The surface that this minibinder covers on its target, a DUF2141 domain-containing protein from Persicobacter, is made mostly of loops, with exposed hydrophobic side chains bordered by lysines. Nothing here is measured: all structures and outcomes are predicted.

Target sequence: MRTLITLILLSFACAAQAQSSLVVNVKGLSGPEGKVLFALFSTEEGFPKEWDKAYKQGNLSFSDGACRIVFDDLPEGTYAMMVAHDENDNGKIDTNFIGMPKEAVGISNYPKMGKPDFQKAKFTMNGQDKKTIEITVEKIFG

Starting binder sequence: ENEIEERIERLLEEEEEEVDELPDDEEGDEMRELFRILREKFDKVDSSEEERLEALDEMEEFLKEAKTISDVEFLLDLIENF

A model of the two together, with the target as the first chain:
Amino acid sequence: MRTLITLILLSFACAAQAQSSLVVNVKGLSGPEGKVLFALFSTEEGFPKEWDKAYKQGNLSFSDGACRIVFDDLPEGTYAMMVAHDENDNGKIDTNFIGMPKEAVGISNYPKMGKPDFQKAKFTMNGQDKKTIEITVEKIFG
Amino acid sequence: ENEIEERIERLLEEEEEEVDELPDDEEGDEMRELFRILREKFDKVDSSEEERLEALDEMEEFLKEAKTISDVEFLLDLIENF
Repeated sequence: MRTLITLILLSFACAAQAQSSLVVNVKGLSGPEGKVLFALFSTEEGFPKEWDKAYKQGNLSFSDGACRIVFDDLPEGTYAMMVAHDENDNGKIDTNFIGMPKEAVGISNYPKMGKPDFQKAKFTMNGQDKKTIEITVEKIFG
Repeated sequence: ENEIEERIERLLEEEEEEVDELPDDEEGDEMRELFRILREKFDKVDSSEEERLEALDEMEEFLKEAKTISDVEFLLDLIENF
């Protein structure tokens, strides 16, 4: 009797912690070549350029000028995200002599490119959310 | 070899003169400040002559866009935060 009740409670608790998921729809990709690079930051530290300090980072292919990135089981917390179009597939964001990205980039909560600021870019995951955000990449000039 | 660097210097002088000829108003002052910052960063490009030519082309495009959008303070903010 106690063992069956314990299994039911543990099973219900696991179901009650149903996954938070984040879907990121990336748009504005202007050619078929390369990959989408992304970094999901869970703190302000290193945002937006120090990707080795990101909570998650990675890359994926895209088609038709768009890419869909899915994060399952995100912990409750605050996040900000940067994406880039790695046109030459070298695994990094190429920069000009000024230090600005040469390739199209995008930041969460930035419908148009502007000064990178974690407080502006951030969004919250509440543990049981299914959240969808859109990030548009664009070249800063051009 | 030195011909390429001399050409770069002449093009930079031409850009500086063009910026210096802008009116003594807020927009002209912002453009001169932008050029000063870009020139300072350009002077730190001490790689190959090919890379310096590429950087010069990038500077010219940046200045052209700055004239087009008429919001140079926004561009100055971008430079400082990237």

The binder's helices 2 and 3 surround the target's Phe97 and Ile98. Helix 3 also reaches target Lys102 and Phe141, while helix 4 and the binder's terminal Phe82 lie against target Met100 and the loop from Gly114 to Pro116. Each candidate is made by editing the incumbent, the best binder so far.

The first candidate is E54D+F62E+F74Y+N81L. In the starting binder, Glu54 forms a salt bridge with target Lys102, and Phe62 rests against target Ile98, Met100 and Phe141. Binder Phe74 and Asn81 meet target Gly114 and Lys115, respectively. Predicted binding worsens, and the binder cannot be placed reliably. A charge among the hydrophobic neighbours of position 62 is a plausible cause, though the edits cannot be separated.

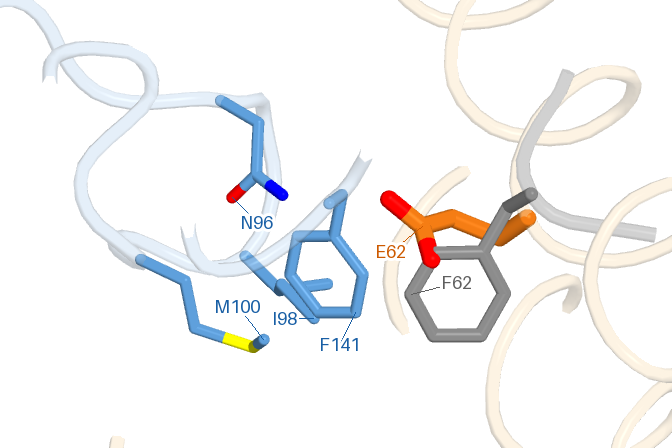
F62E is shown with target Asn96, Ile98, Met100 and Phe141, with the old side chain gray, the new one orange and the target's residues blue. The close-ups each come from a single predicted structure, whose polar contacts are dashed; the description keeps to bonds found in a majority of the models.

K41R+E65D+F74M+I79E alters the binder's Lys41, which lies along target Phe97 and Ile98, and its Glu65, Phe74 and Ile79, which touch target Phe141, Gly114 and Ile98 in turn. The short version of the prediction is worse binding. No dependable pose emerges, perhaps because Glu79 brings a carboxylate to a nonpolar contact.

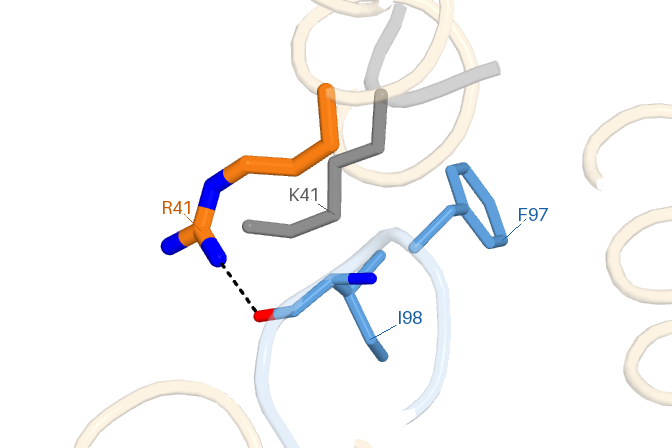
K41R is shown beside target Phe97 and Ile98.

E65R+F74L changes the binder side chains facing target Phe141 and Gly114. This candidate is predicted to preserve affinity, so the incumbent stays. Both new residues keep those contacts, although binder Glu58 loses its salt bridge to target Lys102. Arginine, like glutamate, can probably offer its methylene groups to the aromatic ring.

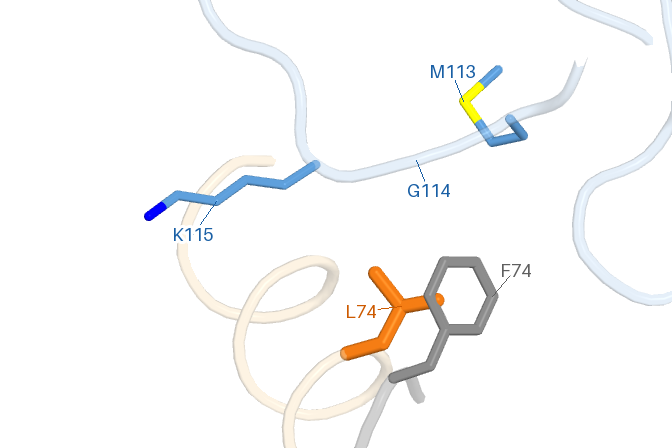
F74L is shown with target Met113, Gly114 and Lys115.

E54Y+E58D+M59R+E65D reworks helix 3. Binder Glu54 and Glu58 both pair with target Lys102, and Glu58 also touches target Asn96 and Phe97, hydrogen-bonding to the latter's backbone. Binder Met59 and Glu65 contact target Phe97 and Phe141, respectively. Computed binding goes down, with no trustworthy placement. Aspartate may be too short for the hydrogen bond, and arginine may suit the hydrophobic surroundings of position 59 poorly.

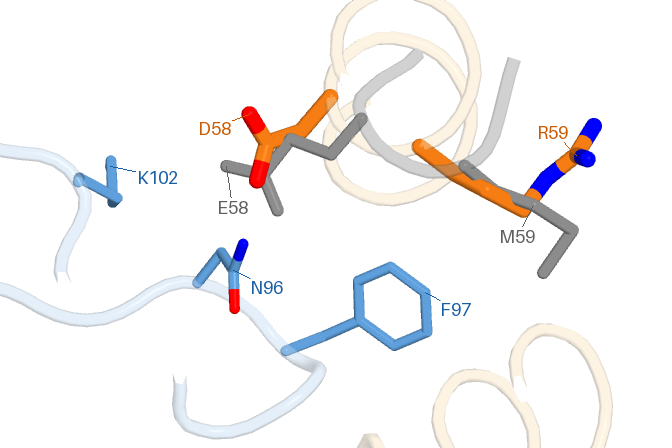
E58D+M59R is laid onto the incumbent's pose, with target Asn96, Phe97 and Lys102.

In L38Q+K41R+M59E+F74L, the outgoing Leu38 and Lys41 touch target Phe97 and Ile98, Met59 touches target Phe97, and Phe74 meets target Gly114. Binding is expected to fall, and the pose is again uncertain. Since F74L was tolerated earlier, suspicion rests more on the polar side chains introduced around target Phe97.

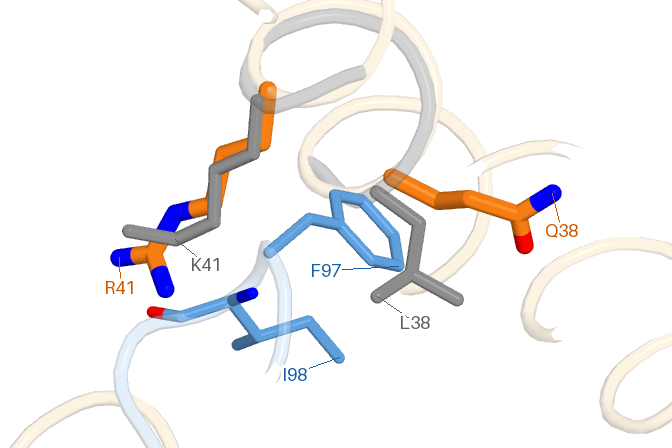
L38Q+K41R is laid onto the incumbent's pose, with target Phe97 and Ile98.

E54D+A55L shortens a partner of target Lys102 and enlarges the alanine against target Phe97. Predicted affinity stands below the incumbent's. There is no reliable pose to inspect, but leucine may crowd the ring, or aspartate may fall short of the lysine.

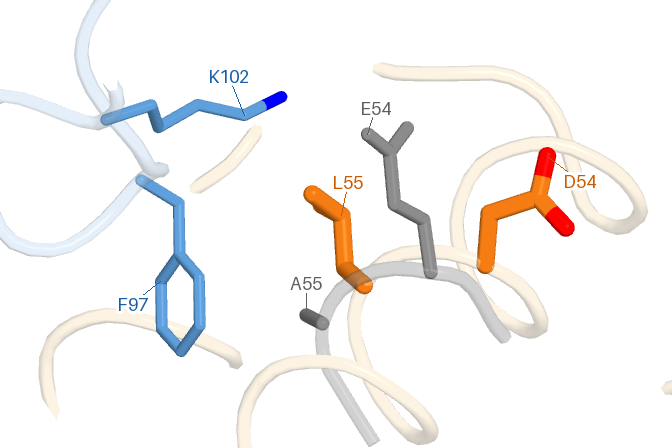
E54D+A55L is shown with target Phe97 and Lys102.

F62I alone replaces the binder ring lying against target Ile98, Met100 and Phe141. Predicted binding improves, and this candidate becomes the incumbent. Ile62 keeps only the contact with target Phe141, while binder Phe74 gains target Met113. A smaller side chain that is still hydrophobic may let the helices settle more comfortably, even though it touches less itself.

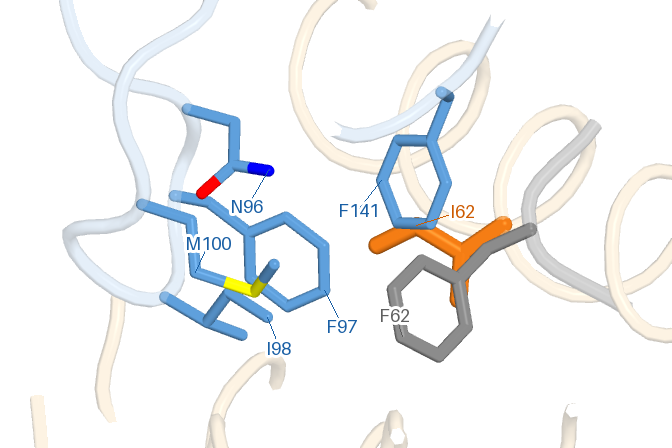
F62I is shown with target Asn96, Phe97, Ile98, Met100 and Phe141.

F74M+N81D edits binder Phe74, now against target Met113 and Gly114, and binder Asn81, against target Lys115. In short, no change in binding is expected, and the incumbent remains. Asp81 forms a salt bridge with that lysine, while Met74 makes no lasting contact. Gain and loss may cancel, or both may be small, as exposed salt bridges often contribute little.

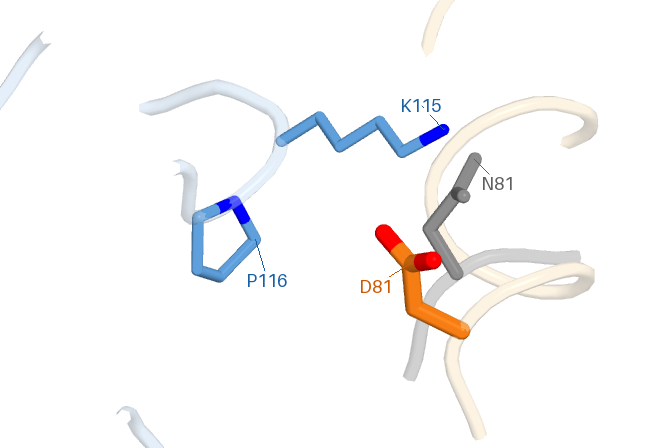
N81D is shown beside target Lys115 and Pro116.

Next comes K41S+E73R+L75I+L78I. Binder Lys41 lies along target Phe97 and Ile98, binder Glu73 has no regular partner, and the leucines at 75 and 78 touch target Phe141 and Met100, respectively. The set is predicted to enhance affinity and is carried forward. Those contacts survive, binder Ile78 and Phe74 both reach target Ile140, binder Asn81 gains target Pro116, and binder Phe82 gains the target's Met82. Helix 4 appears to fit more closely, though no single edit can take the credit.

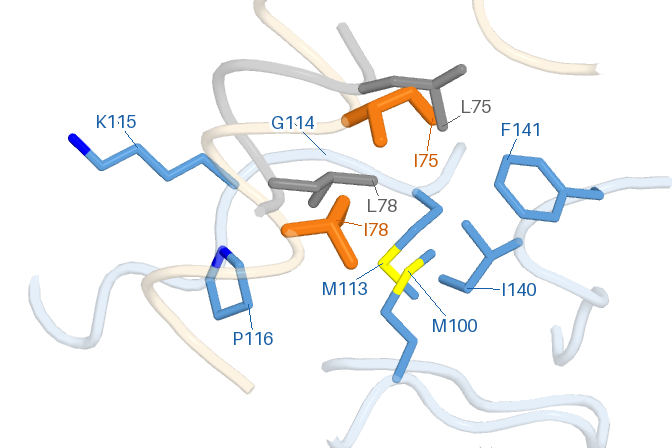
L75I+L78I is shown with target Met100, Met113 through Pro116, Ile140 and Phe141.

F42W+N81H enlarges a binder ring that only grazes target Phe97 and replaces the asparagine against target Lys115 and Pro116. Modelled binding goes up, making this the incumbent. The new residues touch much what the old ones did. Elsewhere, binder Ile37 and Ile62 gain target Ile98 and binder Glu61 gains target Phe141, while binder Phe82 loses a backbone hydrogen bond to target Lys49. Tryptophan might act indirectly by adjusting how the helices sit, but histidine could contribute too.

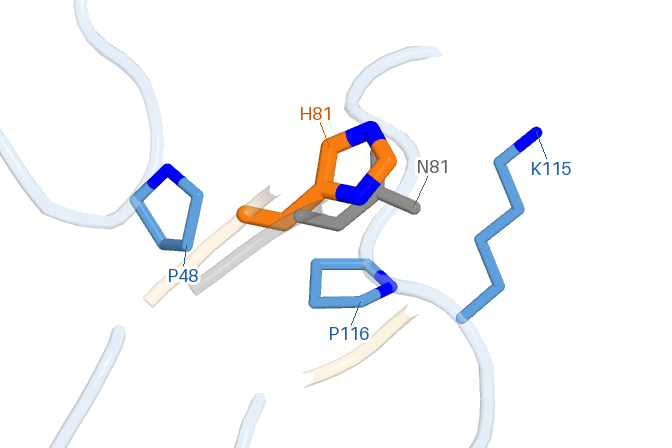
N81H is shown with target Pro48, Lys115 and Pro116.

In R7E+W42F+M59A+F74H, binder Arg7 starts out of contact, Trp42 brushes target Phe97, and Met59 rests on that ring. Binder Phe74 covers target Met113, Gly114 and Ile140. Binding is expected to fall sharply. His74 exchanges that packing for a hydrogen bond to the backbone of target Met113. Binder Ile78 and Phe82 gain contacts, but Ile37 and Ser41 lose target Ile98, and Glu61 loses target Phe141. This partly undoes the preceding gains, which suggests a role for the tryptophan.

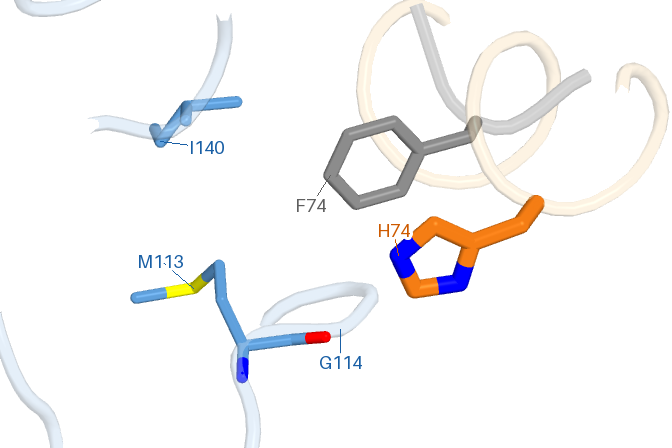
F74H is shown with target Met113, Gly114 and Ile140.

A55P+I62V+E80R+H81F changes binder Ala55, against target Phe97, and binder Ile62, against target Ile98 and Phe141. It also replaces Glu80, which skims target Lys49, and His81, beside target Lys115 and Pro116. Computed affinity lands below the incumbent's. The contacts at 80 and 81 persist, but Pro55 hardly reaches target Phe97 and Val62 loses target Phe141. Proline, lacking an amide hydrogen, may also distort helix 3.

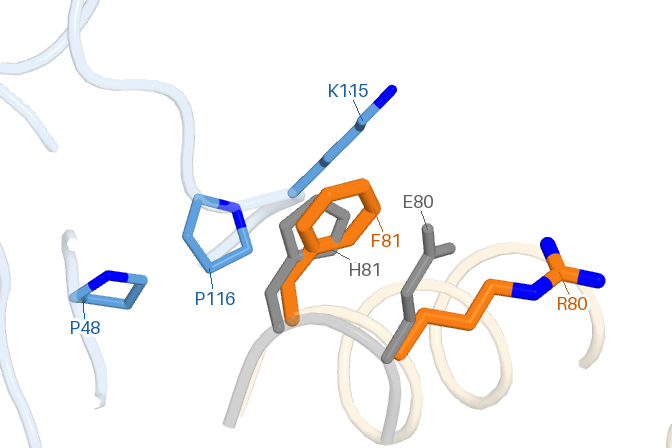
E80R+H81F is shown with target Pro48, Lys115 and Pro116.

I37A+E61N+E80G+F82L trims binder Ile37, Glu61 and Glu80, which meet target Ile98, Phe141 and, faintly, Lys49. It also removes the ring of binder Phe82 from among target Met82, Pro101, Val105 and Pro116. Predicted binding worsens greatly. None of the new residues holds a contact, and binder Ile75 and His81 lose target Met100 and Lys115, respectively. The terminal ring may be an anchor, and glycine may loosen the helix leading to it.

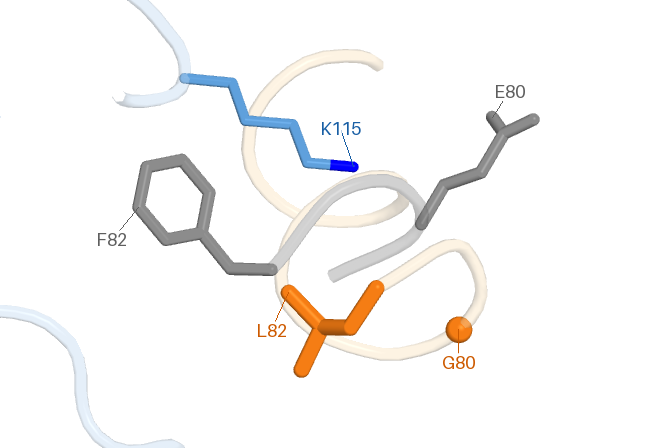
E80G+F82L is shown near target Lys115, with the incumbent laid onto the candidate's pose.

V45F+A55G+M59L+F82V edits binder Val45, Ala55 and Met59, all against target Phe97, along with the same terminal ring. The forecast, briefly, is weaker binding. Phe45 and Leu59 still meet target Phe97, but Gly55 scarcely does. Val82 keeps target Pro101 and Pro116 but loses the target's strand residues Met82 and Val105, probably for lack of reach.

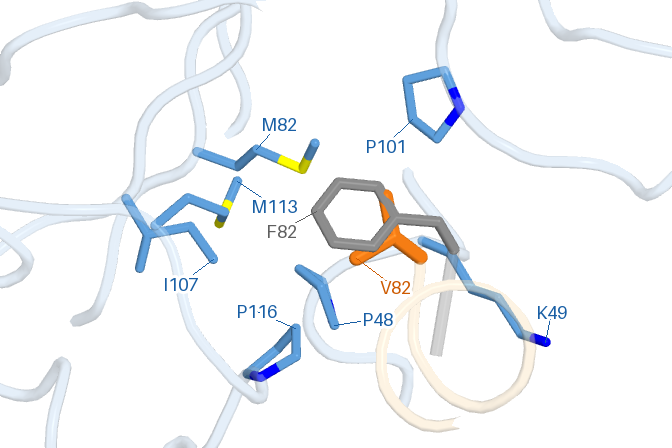
F82V is shown with target Pro48, Lys49, Met82, Pro101, Ile107, Met113 and Pro116.

L38H+I62A replaces binder Leu38 and Ile62, which both touch target Ile98, with Ile62 also on target Phe141. The pair is predicted to lower affinity. His38 only grazes target Ile98, and binder Ala62 and Ile37 lose it. Binder Trp42 and Lys44 engage target Phe97 as Ser41 and Val45 let go. The rearrangement apparently cannot replace the lost aliphatic packing.

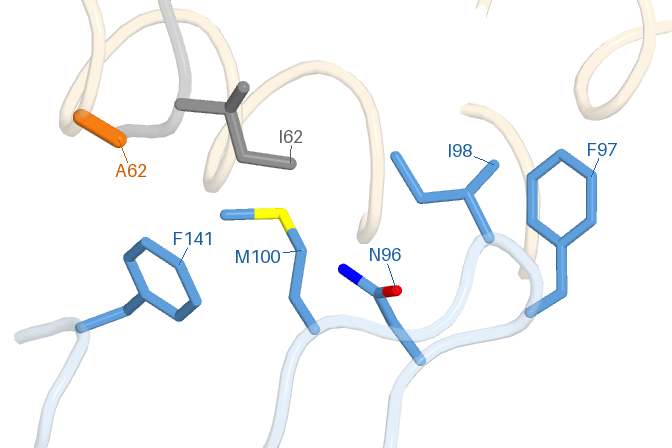
I62A is shown with target Asn96, Phe97, Ile98, Met100 and Phe141.

W42V+E80Q changes binder residues in only glancing contact with target Phe97 and Lys49, respectively. Binding is expected to fall steeply. Val42 actually meets target Phe97 more firmly, while Gln80 has no stable partner. However, binder Ile37, Val45 and Glu61 lose target Ile98, Phe97 and Phe141, in that order. The resemblance to the candidate containing W42F suggests that tryptophan's bulk supports the surrounding interface.

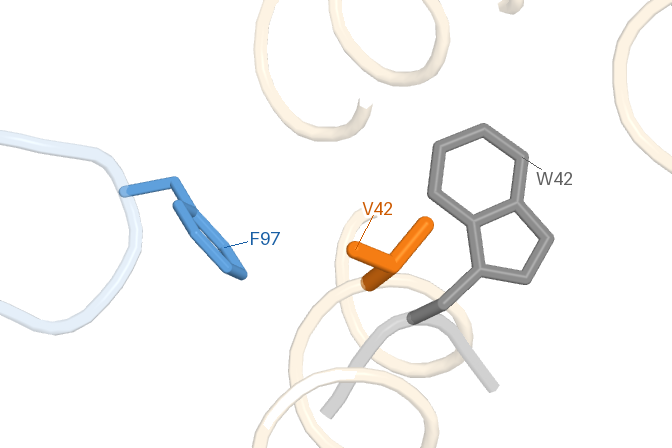
W42V is shown beside target Phe97, with the incumbent laid onto the candidate's pose.

In E1S+D25P+M59A+E60R, the only outgoing residue at the interface is binder Met59, against target Phe97. Predicted binding goes up, and all these edits are kept. Ala59 retains the contact and binder Trp42 now settles against the same ring, while binder Leu38 loses target Ile98. Alanine may make room for tryptophan, which was absent from the earlier candidate containing M59A. Contacts do not explain any contribution from the other edits.

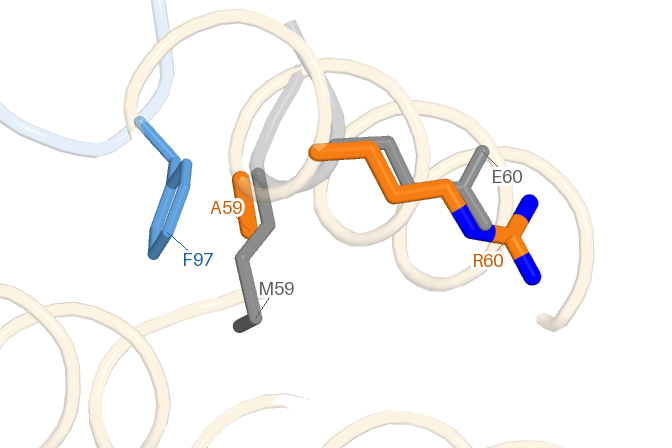
M59A+E60R is shown with target Phe97.

E54M+A59S+I62V+E65V edits the binder's Glu54, paired with target Lys102, and Ala59, on target Phe97. It also changes Ile62, against target Ile98 and Phe141, and Glu65, against the latter. Modelled affinity stands far below the incumbent's. Met54 loses the salt bridge, and although the other new residues keep their partners, binder Trp42 and Glu61 slip off target Phe97 and Phe141. Both the missing charge and looser packing may contribute.

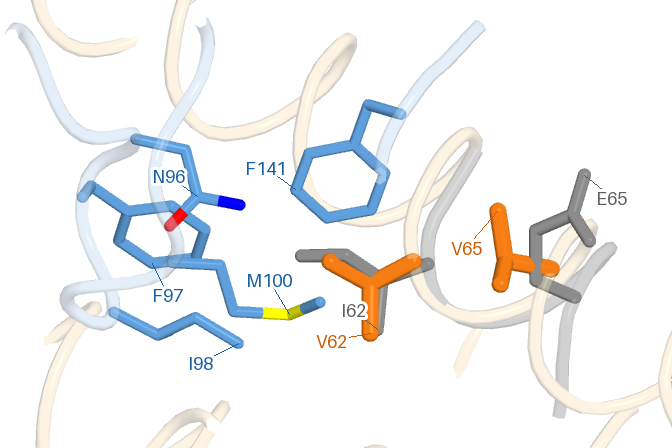
I62V+E65V is shown with target Asn96, Phe97, Ile98, Met100 and Phe141.

The best design overall carries E1S+D25P+K41S+F42W+M59A+E60R+F62I+E73R+L75I+L78I+N81H. It is predicted to bind far better than the starting binder, with a confidently modelled interface.

Final binder sequence: SNEIEERIERLLEEEEEEVDELPDPEEGDEMRELFRILRESWDKVDSSEEERLEALDEAREILKEAKTISDVRFILDIIEHF

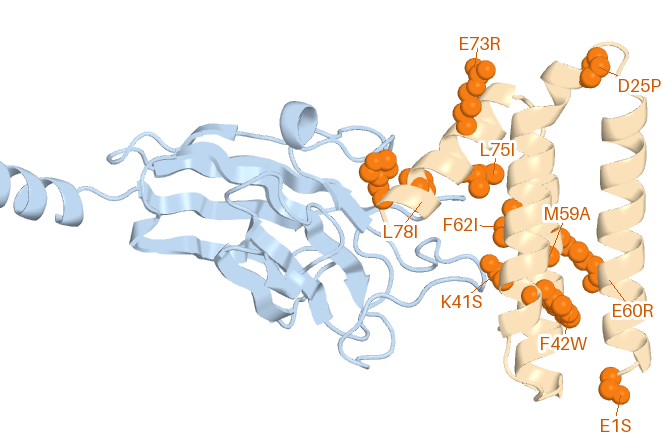
The whole final complex has the target in pale blue and the binder in pale orange, with side chains that differ from the start as orange spheres.

Against this target, the predictions favor a close, largely nonpolar enclosure for its Phe97 and Ile98. The binder supplies aliphatic side chains at 37, 38, 45 and 79, small ones at 41, 55 and 59, and a bulky tryptophan at 42. Beside these, binder Glu54 and Glu58 pair with target Lys102, and Glu58 hydrogen-bonds to the backbone of target Phe97. Every candidate that replaces Glu54 fares worse, though always alongside other edits.

Isoleucine at binder position 62, between target Ile98 and Phe141, is the only preference isolated by a single edit. Combined edits support isoleucines at 75 and 78 against target Met100, Ile140 and Phe141, histidine at 81 beside target Lys115 and Pro116, and a terminal phenylalanine that reaches the target's strands. Binder positions 65 and 74 tolerate some variation. The predictions argue against charges at binder positions 59, 62 and 79, polar residues at 38, replacing Ala55, and shrinking Trp42, Ile62 or Phe82.